Design review of an antibody Fv against a cyclophilin TM1367-like domain

The starting design was an antibody Fv set against one face of a cyclophilin TM1367-like domain-containing protein from a Gammaproteobacteria bacterium. All structures and outcomes described here were computed, and none was measured. Residues are numbered sequentially along each chain, not by an antibody scheme.

Target: MKTLILKIGPISLVAELLDTPTAKEILKHVPFTSSVNTWGDEVYFDTPINVSKETNAKDIVEAGELAFWVEGSCIAIGFGPTPISQGNEIRLAAKTNIWGQSLTDVKLLSKAKDGDPVSVEIYDDSVHSD

Starting design: VH: EVQLVESGGGLVQPGGSLRLSCAASGFTISTYSMHWVRQAPGKGLEWVGALKTAGQAFYNSNLKSRFTISRDTSKNTVYLQMNSLRAEDTAVYYCARQDSSDGFRAFDYWGQGTLVTVSS VL: DIQMTQSPSSLSASVGDRVTITCRASESIVFFLSWYQQKPGKAPKLLIYNANNLQSGVPSRFSGSGSGTDFTLTISSLQPEDFATYYCKQSYSNLSTFGQGTKVEIK

Predicted complex (target, then binder):
């Protein structure tokens, strides 16, 4: 099972990859860097990844789900309501491929700001035991 | 205080090459998607391409084999390299910044443009 | 590539007229549409983003509507400074596209 670390401004998320075509393609392109964009309680950022939309793509996500916006080639992470949400749902602007699950509390992303640096890297916990 | 200034336009012969520059001030160029848009005399706007914040470039399908977008973050400048120029490439070339914050995916700042003329 | 078709290509209008310009996308772009105004010899200026949001500093006589494939720019009471060419642009996909433009001329 592969894990990534997503360094998003002052926040680091440890991400578990699902067994999906999107996750496999993301893994081929790590490491990469990007820049934070926010939209309500959502962080998203550009990636070098291109994939097809998966049949189970969805626009309402659960906290901790890591999404991919195919048409914009962005990773998106919702952690609360966006400007188009009804009630407390996490509604993204488009249907997205779900490619991973955050093992870190995504509500910490409220501290990220537009323009903050992003890096996406392989997380290898075996070297951090010291 | 956000400003974009294009330069490098001029007269060039068919088959020639030209590199345009877009110098940015008032913001860090690597935190925005940067776009090139052209306009032939008397014609509409045509999107040329973009360099996204993750460093990937995207191009108008008709231009991608001849045009390359790059940036130099130390100079806060984006470039458009144009090769194998043709008469139909004659246009004013604009640099534009795309703001994506708060769901915003529109060109909020434009430069004044630089004229490229491809003629014998 | 997503094609954007504006209608009409040109129109003549008088000061005070209500002007409506339409933009149709060849496939759904959700709400990722922006409108730009361009005067002769000038760079374009953003008017509307995300289909219906007015850019800061743009007069309230401008408004946008629509979602999916069909979008409209409306000028409720045309002013002398509004004679210009108007463009829509989709930014849903990585390959942005402009409509062909609508020229608004003085009658």
């Amino acid at each position: 099972m592969k894990t990534l670390i997503l360094k998003i401004g002052p926040i680091s998320l440890v991400a578990e990859l699902l067994d999906t075509p999107t996750a496999k393609e993301i893994l081929k392109h790590v490491p990469f860097t990007s820049s934070v964009n926010t939209w309500g309680d959502e962080v998203y950022f550009d990636t070098p990844i291109n994939v097809s939309k998966e049949t189970n793509a969805k626009d309402i996500v659960e906290a901790g789900e890591l999404a991919f916006w195919v048409e914009g080639s962005c990773i998106a992470i919702g952690f609360g309501p966006t400007p188009i949400s009804q009630g407390n749902e996490i509604r993204l602007a488009a249907k997205t491929n779900i490619w991973g699950q955050s093992l870190t509390d995504v509500k910490l992303l409220s501290k990220a700001k537009d323009g903050d640096p992003v890096s996406v890297e392989i997380y290898d916990d075996s070297v951090h035991s010291d | 205080e956000v400003q974009l200034v294009e330069s490098g336009g001029g007269l060039v012969q068919p088959g020639g090459s030209l590199r345009l520059s877009c110098a940015a001030s008032g913001f860090t160029i690597s935190t925005y998607s940067m776009h090139w848009v052209r306009q032939a005399p008397g014609k509409g706007l045509e999107w040329v391409g973009a360099l996204k914040t993750a460093g990937q470039a995207f191009y108008n399908s008709n231009l991608k084999s001849r045009f390359t977008i790059s940036r130099d973050t130390s100079k806060n400048t984006v470039y458009l390299q144009m090769n194998s120029l043709r008469a139909e490439d004659t246009a004013v070339y604009y640099c534009a910044r795309q703001d994506s914050s708060d769901g915003f995916r529109a060109f909020d700042y434009w430069g004044q443009g630089t004229l490229v003329t491809v003629s014998s | 590539d997503i094609q954007m078709t504006q209608s009409p290509s040109s129109l003549s209008a008088s000061v005070g007229d209500r002007v409506t310009i339409t933009c149709r996308a060849s496939e759904s772009i959700v709400f990722f549409l922006s409108w730009y105004q361009q005067k002769p010899g000038k760079a374009p200026k953003l008017l509307i983003y995300n289909a219906n949001n007015l850019q800061s500093g743009v007069p309230s006589r401008f408004s946008g509507s629509g979602s999916g494939t069909d979008f409209t720019l409306t000028i409720s009471s045309l002013q002398p400074e509004d004679f210009a060419t108007y463009y829509c642009k989709q930014s849903y996909s990585n390959l942005s596209t402009f409509g062909q433009g609508t020229k608004v001329e003085i009658k």

VH CDR-H1 and CDR-H2 gathered around the target's strand residue Asp46 and the loop after it. CDR-H3 reached across the target's Asn37, Thr38, Tyr44, Trp69 and Asp114. VL laid aromatic side chains against the target's Trp39, Trp69 and Ala93, while CDR-L3 hydrogen-bonded to its Glu71 and Ser73. Each variant was made from the incumbent, the best design up to that point, and compared with it.

The first variant was VH S33T/S100P. In CDR-H1, Ser33 had hydrogen-bonded to the target's Asp46, while Ser100 in CDR-H3 had rested on the target's Asn37 and bonded through its backbone to Tyr44. This binder was predicted to underperform the incumbent. VH Thr33 kept its bond, but Pro100 lost the one to Tyr44, and VH Thr53 and Ala54 gave up contacts even as Lys52 gained a salt bridge to the target's Asp46. Proline lacks an amide hydrogen and restricts the backbone, making it a plausible culprit, though the changes were not separated.

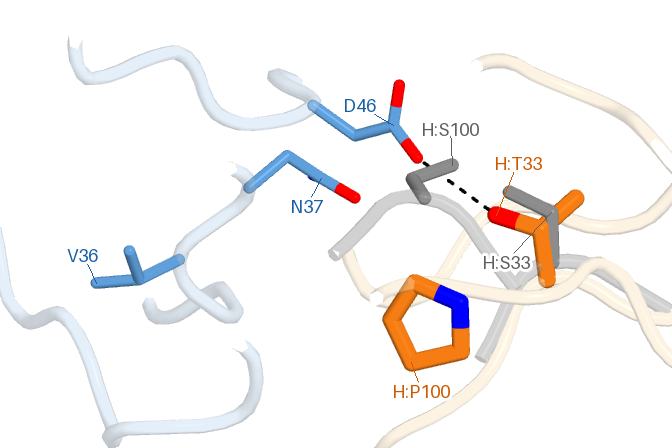
VH S33T/S100P near the target's Val36, Asn37 and Asp46, with the old binder laid onto the new pose, old side chains in gray, new ones in orange and target residues in blue. These views use one predicted model apiece and draw its polar contacts as dashes; only those that persist from model to model count as bonds in the text.

VH Q56N/VL N94R changed both chains. Gln56 in CDR-H2 had lain against the target's Pro48, and Asn94 in CDR-L3 had hydrogen-bonded to the target's Glu71 backbone and Ser73 while touching Gly72. For this variant, we would expect weaker binding than the incumbent's. VH Asn56 added a bond to the target's Thr47 backbone. VL Arg94 kept the backbone pairing with Glu71 and reached the target's Asn50, but left Gly72 and Ser73, suggesting that a long side chain fits this small polar site poorly.

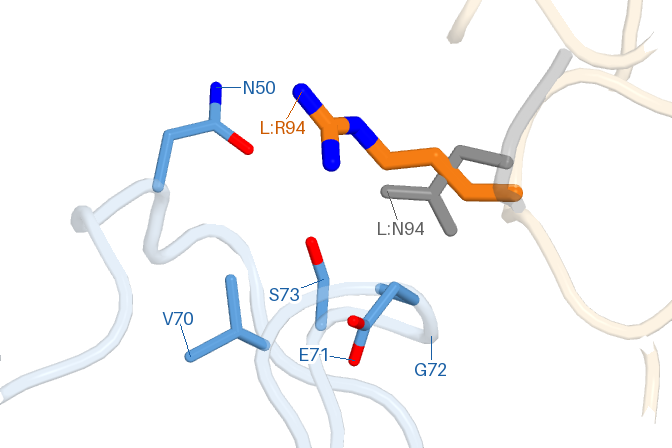
VL N94R with the target's Asn50, Glu71, Gly72 and Ser73.

VH S101H replaced a CDR-H3 serine that sat against the target's loop residue Asp114. The computed result was tighter binding, and this became the incumbent. His101 touched the same residue, and VH Ser33 lost its bond to the target's Asp46, so the contacts did not explain the gain.

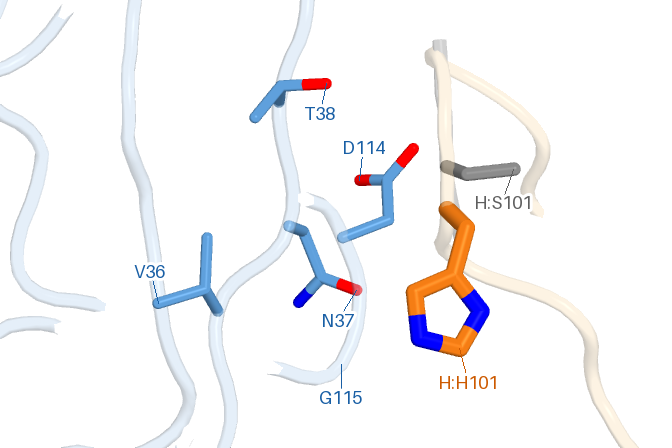
VH S101H among the target's Val36, Asn37, Thr38, Asp114 and Gly115.

VL F31R/N94L altered CDR-L1 Phe31, which had covered the target's Trp39 and Ala93, along with the hydrogen-bonding Asn94. Following these changes, the binder was predicted to hold the target far less tightly. No reliable pose emerged. Putting a charge on a nonpolar patch and a hydrocarbon in a polar site could each have contributed.

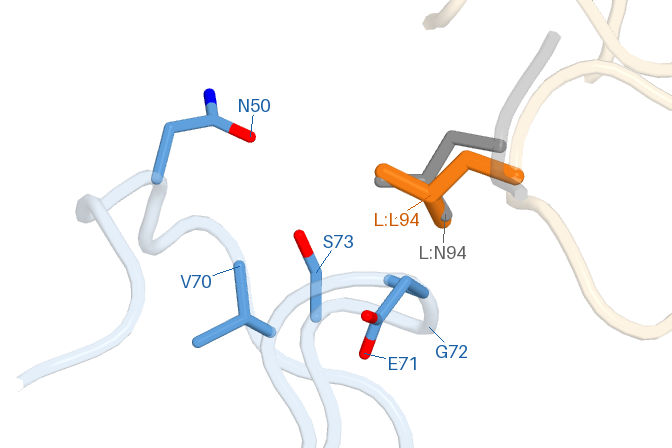
VL N94L with the target's Asn50, Val70, Glu71, Gly72 and Ser73.

VL Y92R changed a CDR-L3 tyrosine that had leaned on the target's Trp69 and Glu71 and hydrogen-bonded to the latter. In the model, this left the binder gripping much more weakly, with no dependable placement on the target. Arginine might have paired with Glu71, but the possibility apparently could not make up for losing a ring against Trp69.

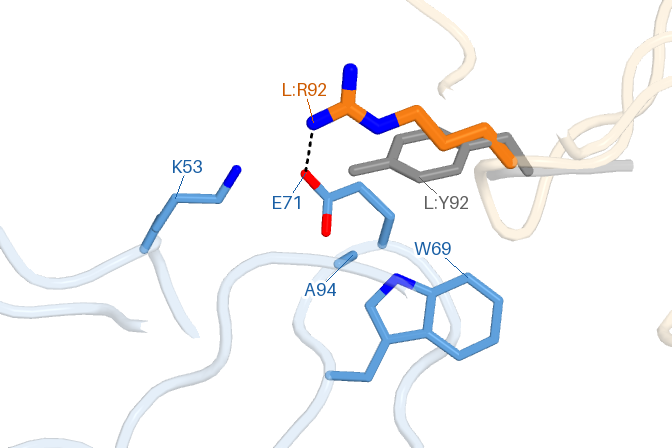
VL Y92R with the target's Lys53, Trp69, Glu71 and Ala94.

VH D102L/VL Y92N changed that tyrosine again, together with a CDR-H3 aspartate whose backbone had paired with that of the target's Thr38. Predicted affinity was greatly reduced, and the pose was again uncertain. A small amide at VL 92 probably could not cover Trp69 as a ring did, though the share owed to D102L remained unknown.

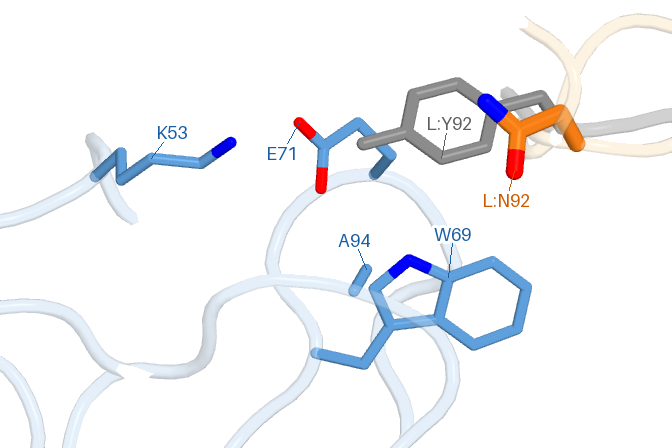
VL Y92N with the target's Lys53, Trp69, Glu71 and Ala94.

VL F31H exchanged the phenyl ring on the target's Trp39 and Ala93 for an imidazole. The binder with this change fell short of the incumbent in predicted binding. His31 stayed on Trp39 but lost Ala93, suggesting that the smaller, more polar ring could not span the patch.

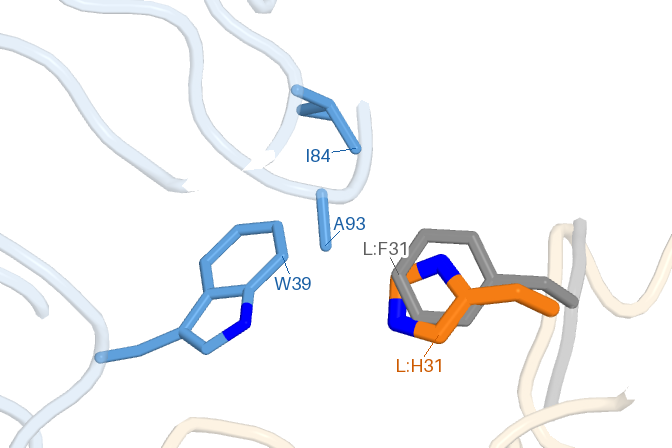
VL F31H with the target's Trp39, Ile84 and Ala93.

VL F31L/N94S shortened the same phenylalanine and the asparagine beside the target's Glu71, Gly72 and Ser73. We would expect this variant to bind more weakly than the incumbent. VL Leu31 only grazed the target's Trp39 and Ile84, while Ser94 bonded to the target backbone but missed Ser73. VH Ser100 also lost its bond to the target's Tyr44. Neither change was isolated, but the result agreed with VL 31 needing a broad, flat, nonpolar face.

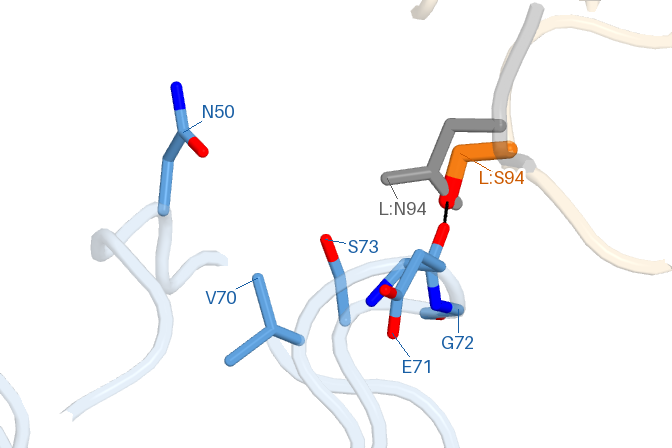
VL N94S with the target's Asn50, Val70, Glu71, Gly72 and Ser73.

VL V30T added a hydroxyl at a CDR-L1 position that had only brushed the target's Ala93. Computed binding was essentially unaltered, and the incumbent stayed. Thr30 was just as peripheral, which probably explained why a similarly shaped polar residue was tolerated.

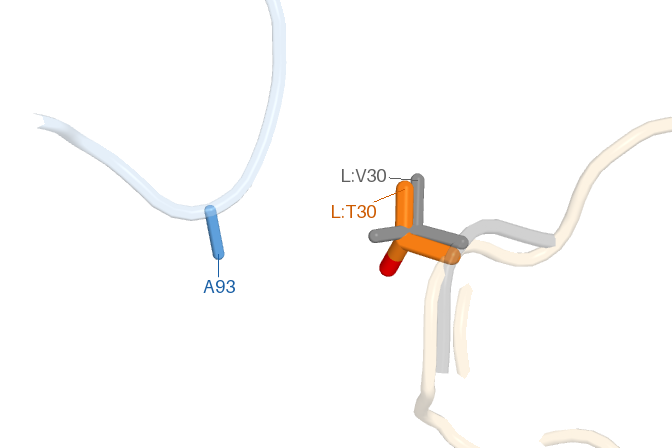
VL V30T beside the target's Ala93.

VH F104L/VL Y92F trimmed a CDR-H3 phenylalanine in marginal contact with the target's Tyr44 and removed the hydroxyl from the tyrosine on the target's Trp69 and Glu71. Following these changes, the binder was predicted to bind more tightly, and both were carried forward. VH Leu104 remained marginal. VL Phe92 lost the hydrogen bond but lay against the target's Trp69, Glu71 and Ala94. The hydroxyl thus seemed dispensable as long as the ring stayed, although the gain could not be assigned to either change.

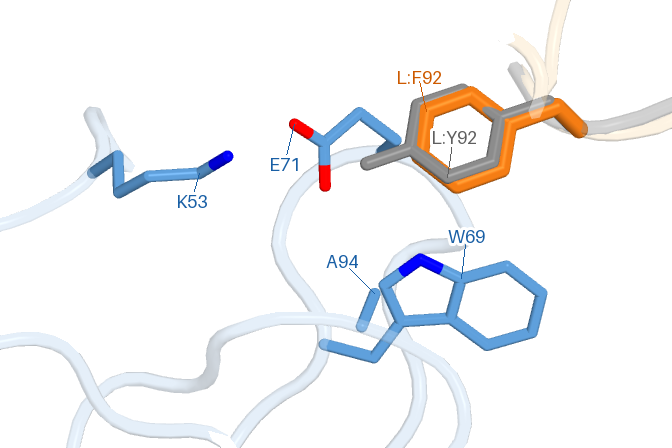
VL Y92F with the target's Lys53, Trp69, Glu71 and Ala94.

VH S100G removed the side chain from a residue whose remaining contact was its backbone bond to the target's Tyr44. This probably left the binder holding the target about as tightly, and it was not adopted. Gly100 preserved the bond that proline had lost, suggesting that the backbone mattered more here than the side chain.

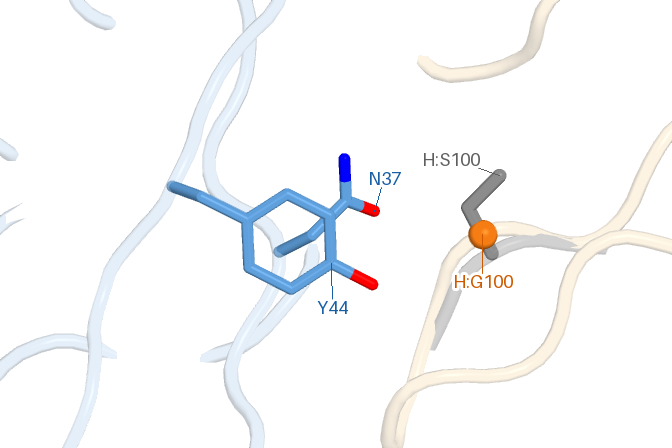
VH S100G with the target's Asn37 and Tyr44.

VL F32Y/F92I changed two rings on the target's Trp69. Phe32 in CDR-L1 had also touched the target's Ala93, and Phe92 its Glu71 and Ala94. Modelled affinity dropped sharply. VL Tyr32 kept only Ala93, and Ile92 kept only Trp69. The pair apparently broke up the aromatic cover over this patch, with neither change separately to blame.

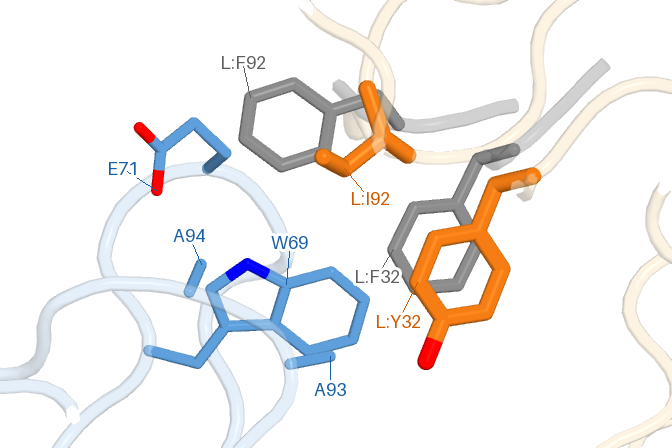
VL F32Y/F92I with the target's Trp69, Glu71, Ala93 and Ala94.

VH Q56Y put a ring where glutamine had touched the target's Pro48. This binder was predicted to outbind the incumbent and took its place. Tyr56 stretched along the target's Asp46, Thr47 and Pro48 and hydrogen-bonded to its Thr33 backbone. VH Thr53 lost contacts, Ala54 settled on the target's Ser34, and VL Glu27 came near the like-charged target Glu71. The broader cover and new bond apparently outweighed the costs.

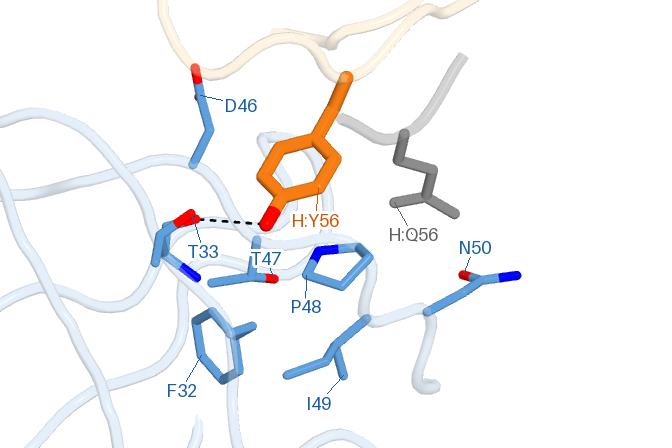
VH Q56Y with the target's Thr33, Asp46, Thr47 and Pro48.

VH F58Y/VL F92P altered a CDR-H2 phenylalanine that had skimmed the target's Thr47 and Ser73, and the VL ring on the target's Trp69, Glu71 and Ala94. For this variant, we would expect much weaker binding than the incumbent's. VH Tyr58 gained a bond to the Thr47 backbone and firmer contact with Ser73, but VL Pro92 scarcely reached the target. Given the other replacements at VL 92, losing the ring was the likelier cause.

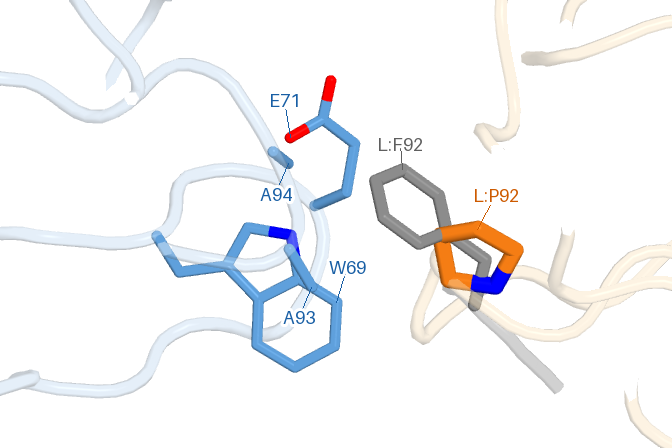
VL F92P with the target's Trp69, Glu71, Ala93 and Ala94.

VH S33D/G103L changed a serine that no longer had a steady contact and a CDR-H3 glycine lying loosely over the target's Thr38, Trp39 and Tyr44. The computation gave tighter binding, and both changes entered the incumbent. VH Leu103 nestled against the target's Trp39, Tyr44 and Trp69, while Asp33 sat near the like-charged target Asp46. Filling the aromatic hollow plausibly outweighed that repulsion, though neither change was tested alone.

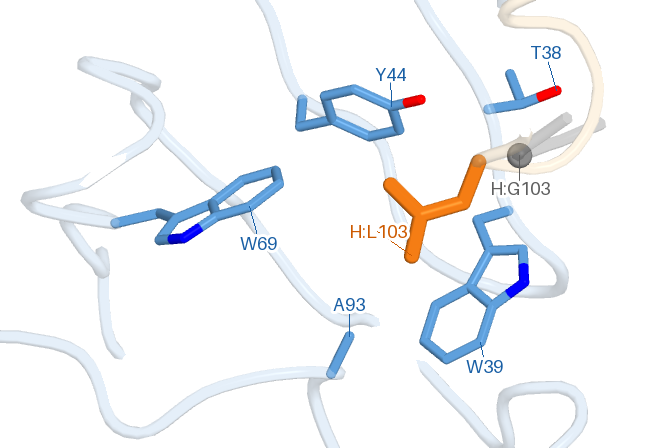
VH G103L with the target's Thr38, Trp39, Tyr44, Trp69 and Ala93.

VH A54W enlarged the CDR-H2 alanine resting on the target's Ser34. Following this change, the binder was expected to bind far less tightly. Trp54 touched the target's Thr33, Ser34 and Ser35 and bonded to the Thr33 backbone, so the contacts did not account for the loss. The indole may have been too bulky to sit comfortably against this strand.

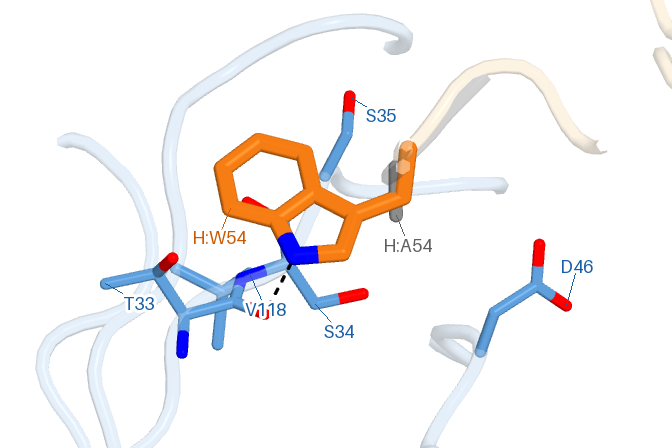
VH A54W with the target's Thr33, Ser34, Ser35, Asp46 and Val118.

The best design overall carried VH S33D/Q56Y/S101H/G103L/F104L and VL Y92F. It was predicted to bind far better than the start, with a confidently modelled interface.

Final design: VH: EVQLVESGGGLVQPGGSLRLSCAASGFTISTYDMHWVRQAPGKGLEWVGALKTAGYAFYNSNLKSRFTISRDTSKNTVYLQMNSLRAEDTAVYYCARQDSHDLLRAFDYWGQGTLVTVSS VL: DIQMTQSPSSLSASVGDRVTITCRASESIVFFLSWYQQKPGKAPKLLIYNANNLQSGVPSRFSGSGSGTDFTLTISSLQPEDFATYYCKQSFSNLSTFGQGTKVEIK

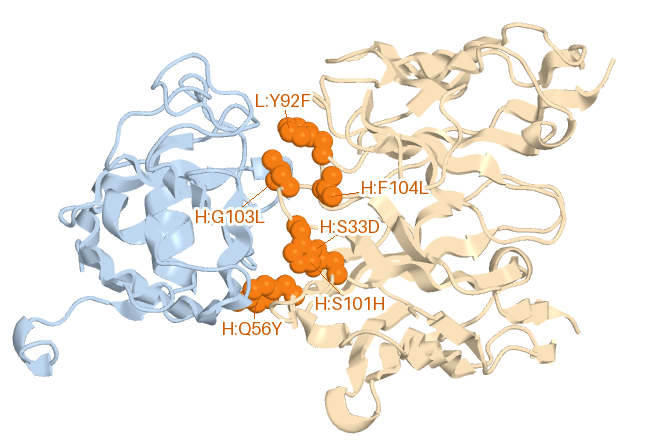
The whole final complex, with the target in pale blue, the binder in pale orange and side chains that differ from the start as orange spheres.

Taken together, the predictions favored nonpolar cover over the target's Trp39, Tyr44, Trp69, Ala93 and Ala94, supplied by phenylalanines at VL 31, 32 and 92 and leucine at VH 103. The clearest preference was at VL 92, where every variant lacking an aromatic ring fared far worse. Around that core, they favored tyrosine at VH 56 along the target's Asp46 to Pro48, histidine at VH 101, and keeping asparagine at VL 94 for the target's Glu71 to Ser73. VL 30 tolerated threonine and VH 100 tolerated glycine. The predictions argued against smaller or charged replacements at VL 31 and 92, tryptophan at VH 54 and, less certainly, proline at VH 100. The like-charge pairs of VH Asp33 with the target's Asp46 and VL Glu27 with its Glu71 were tolerated, but nothing showed that they helped.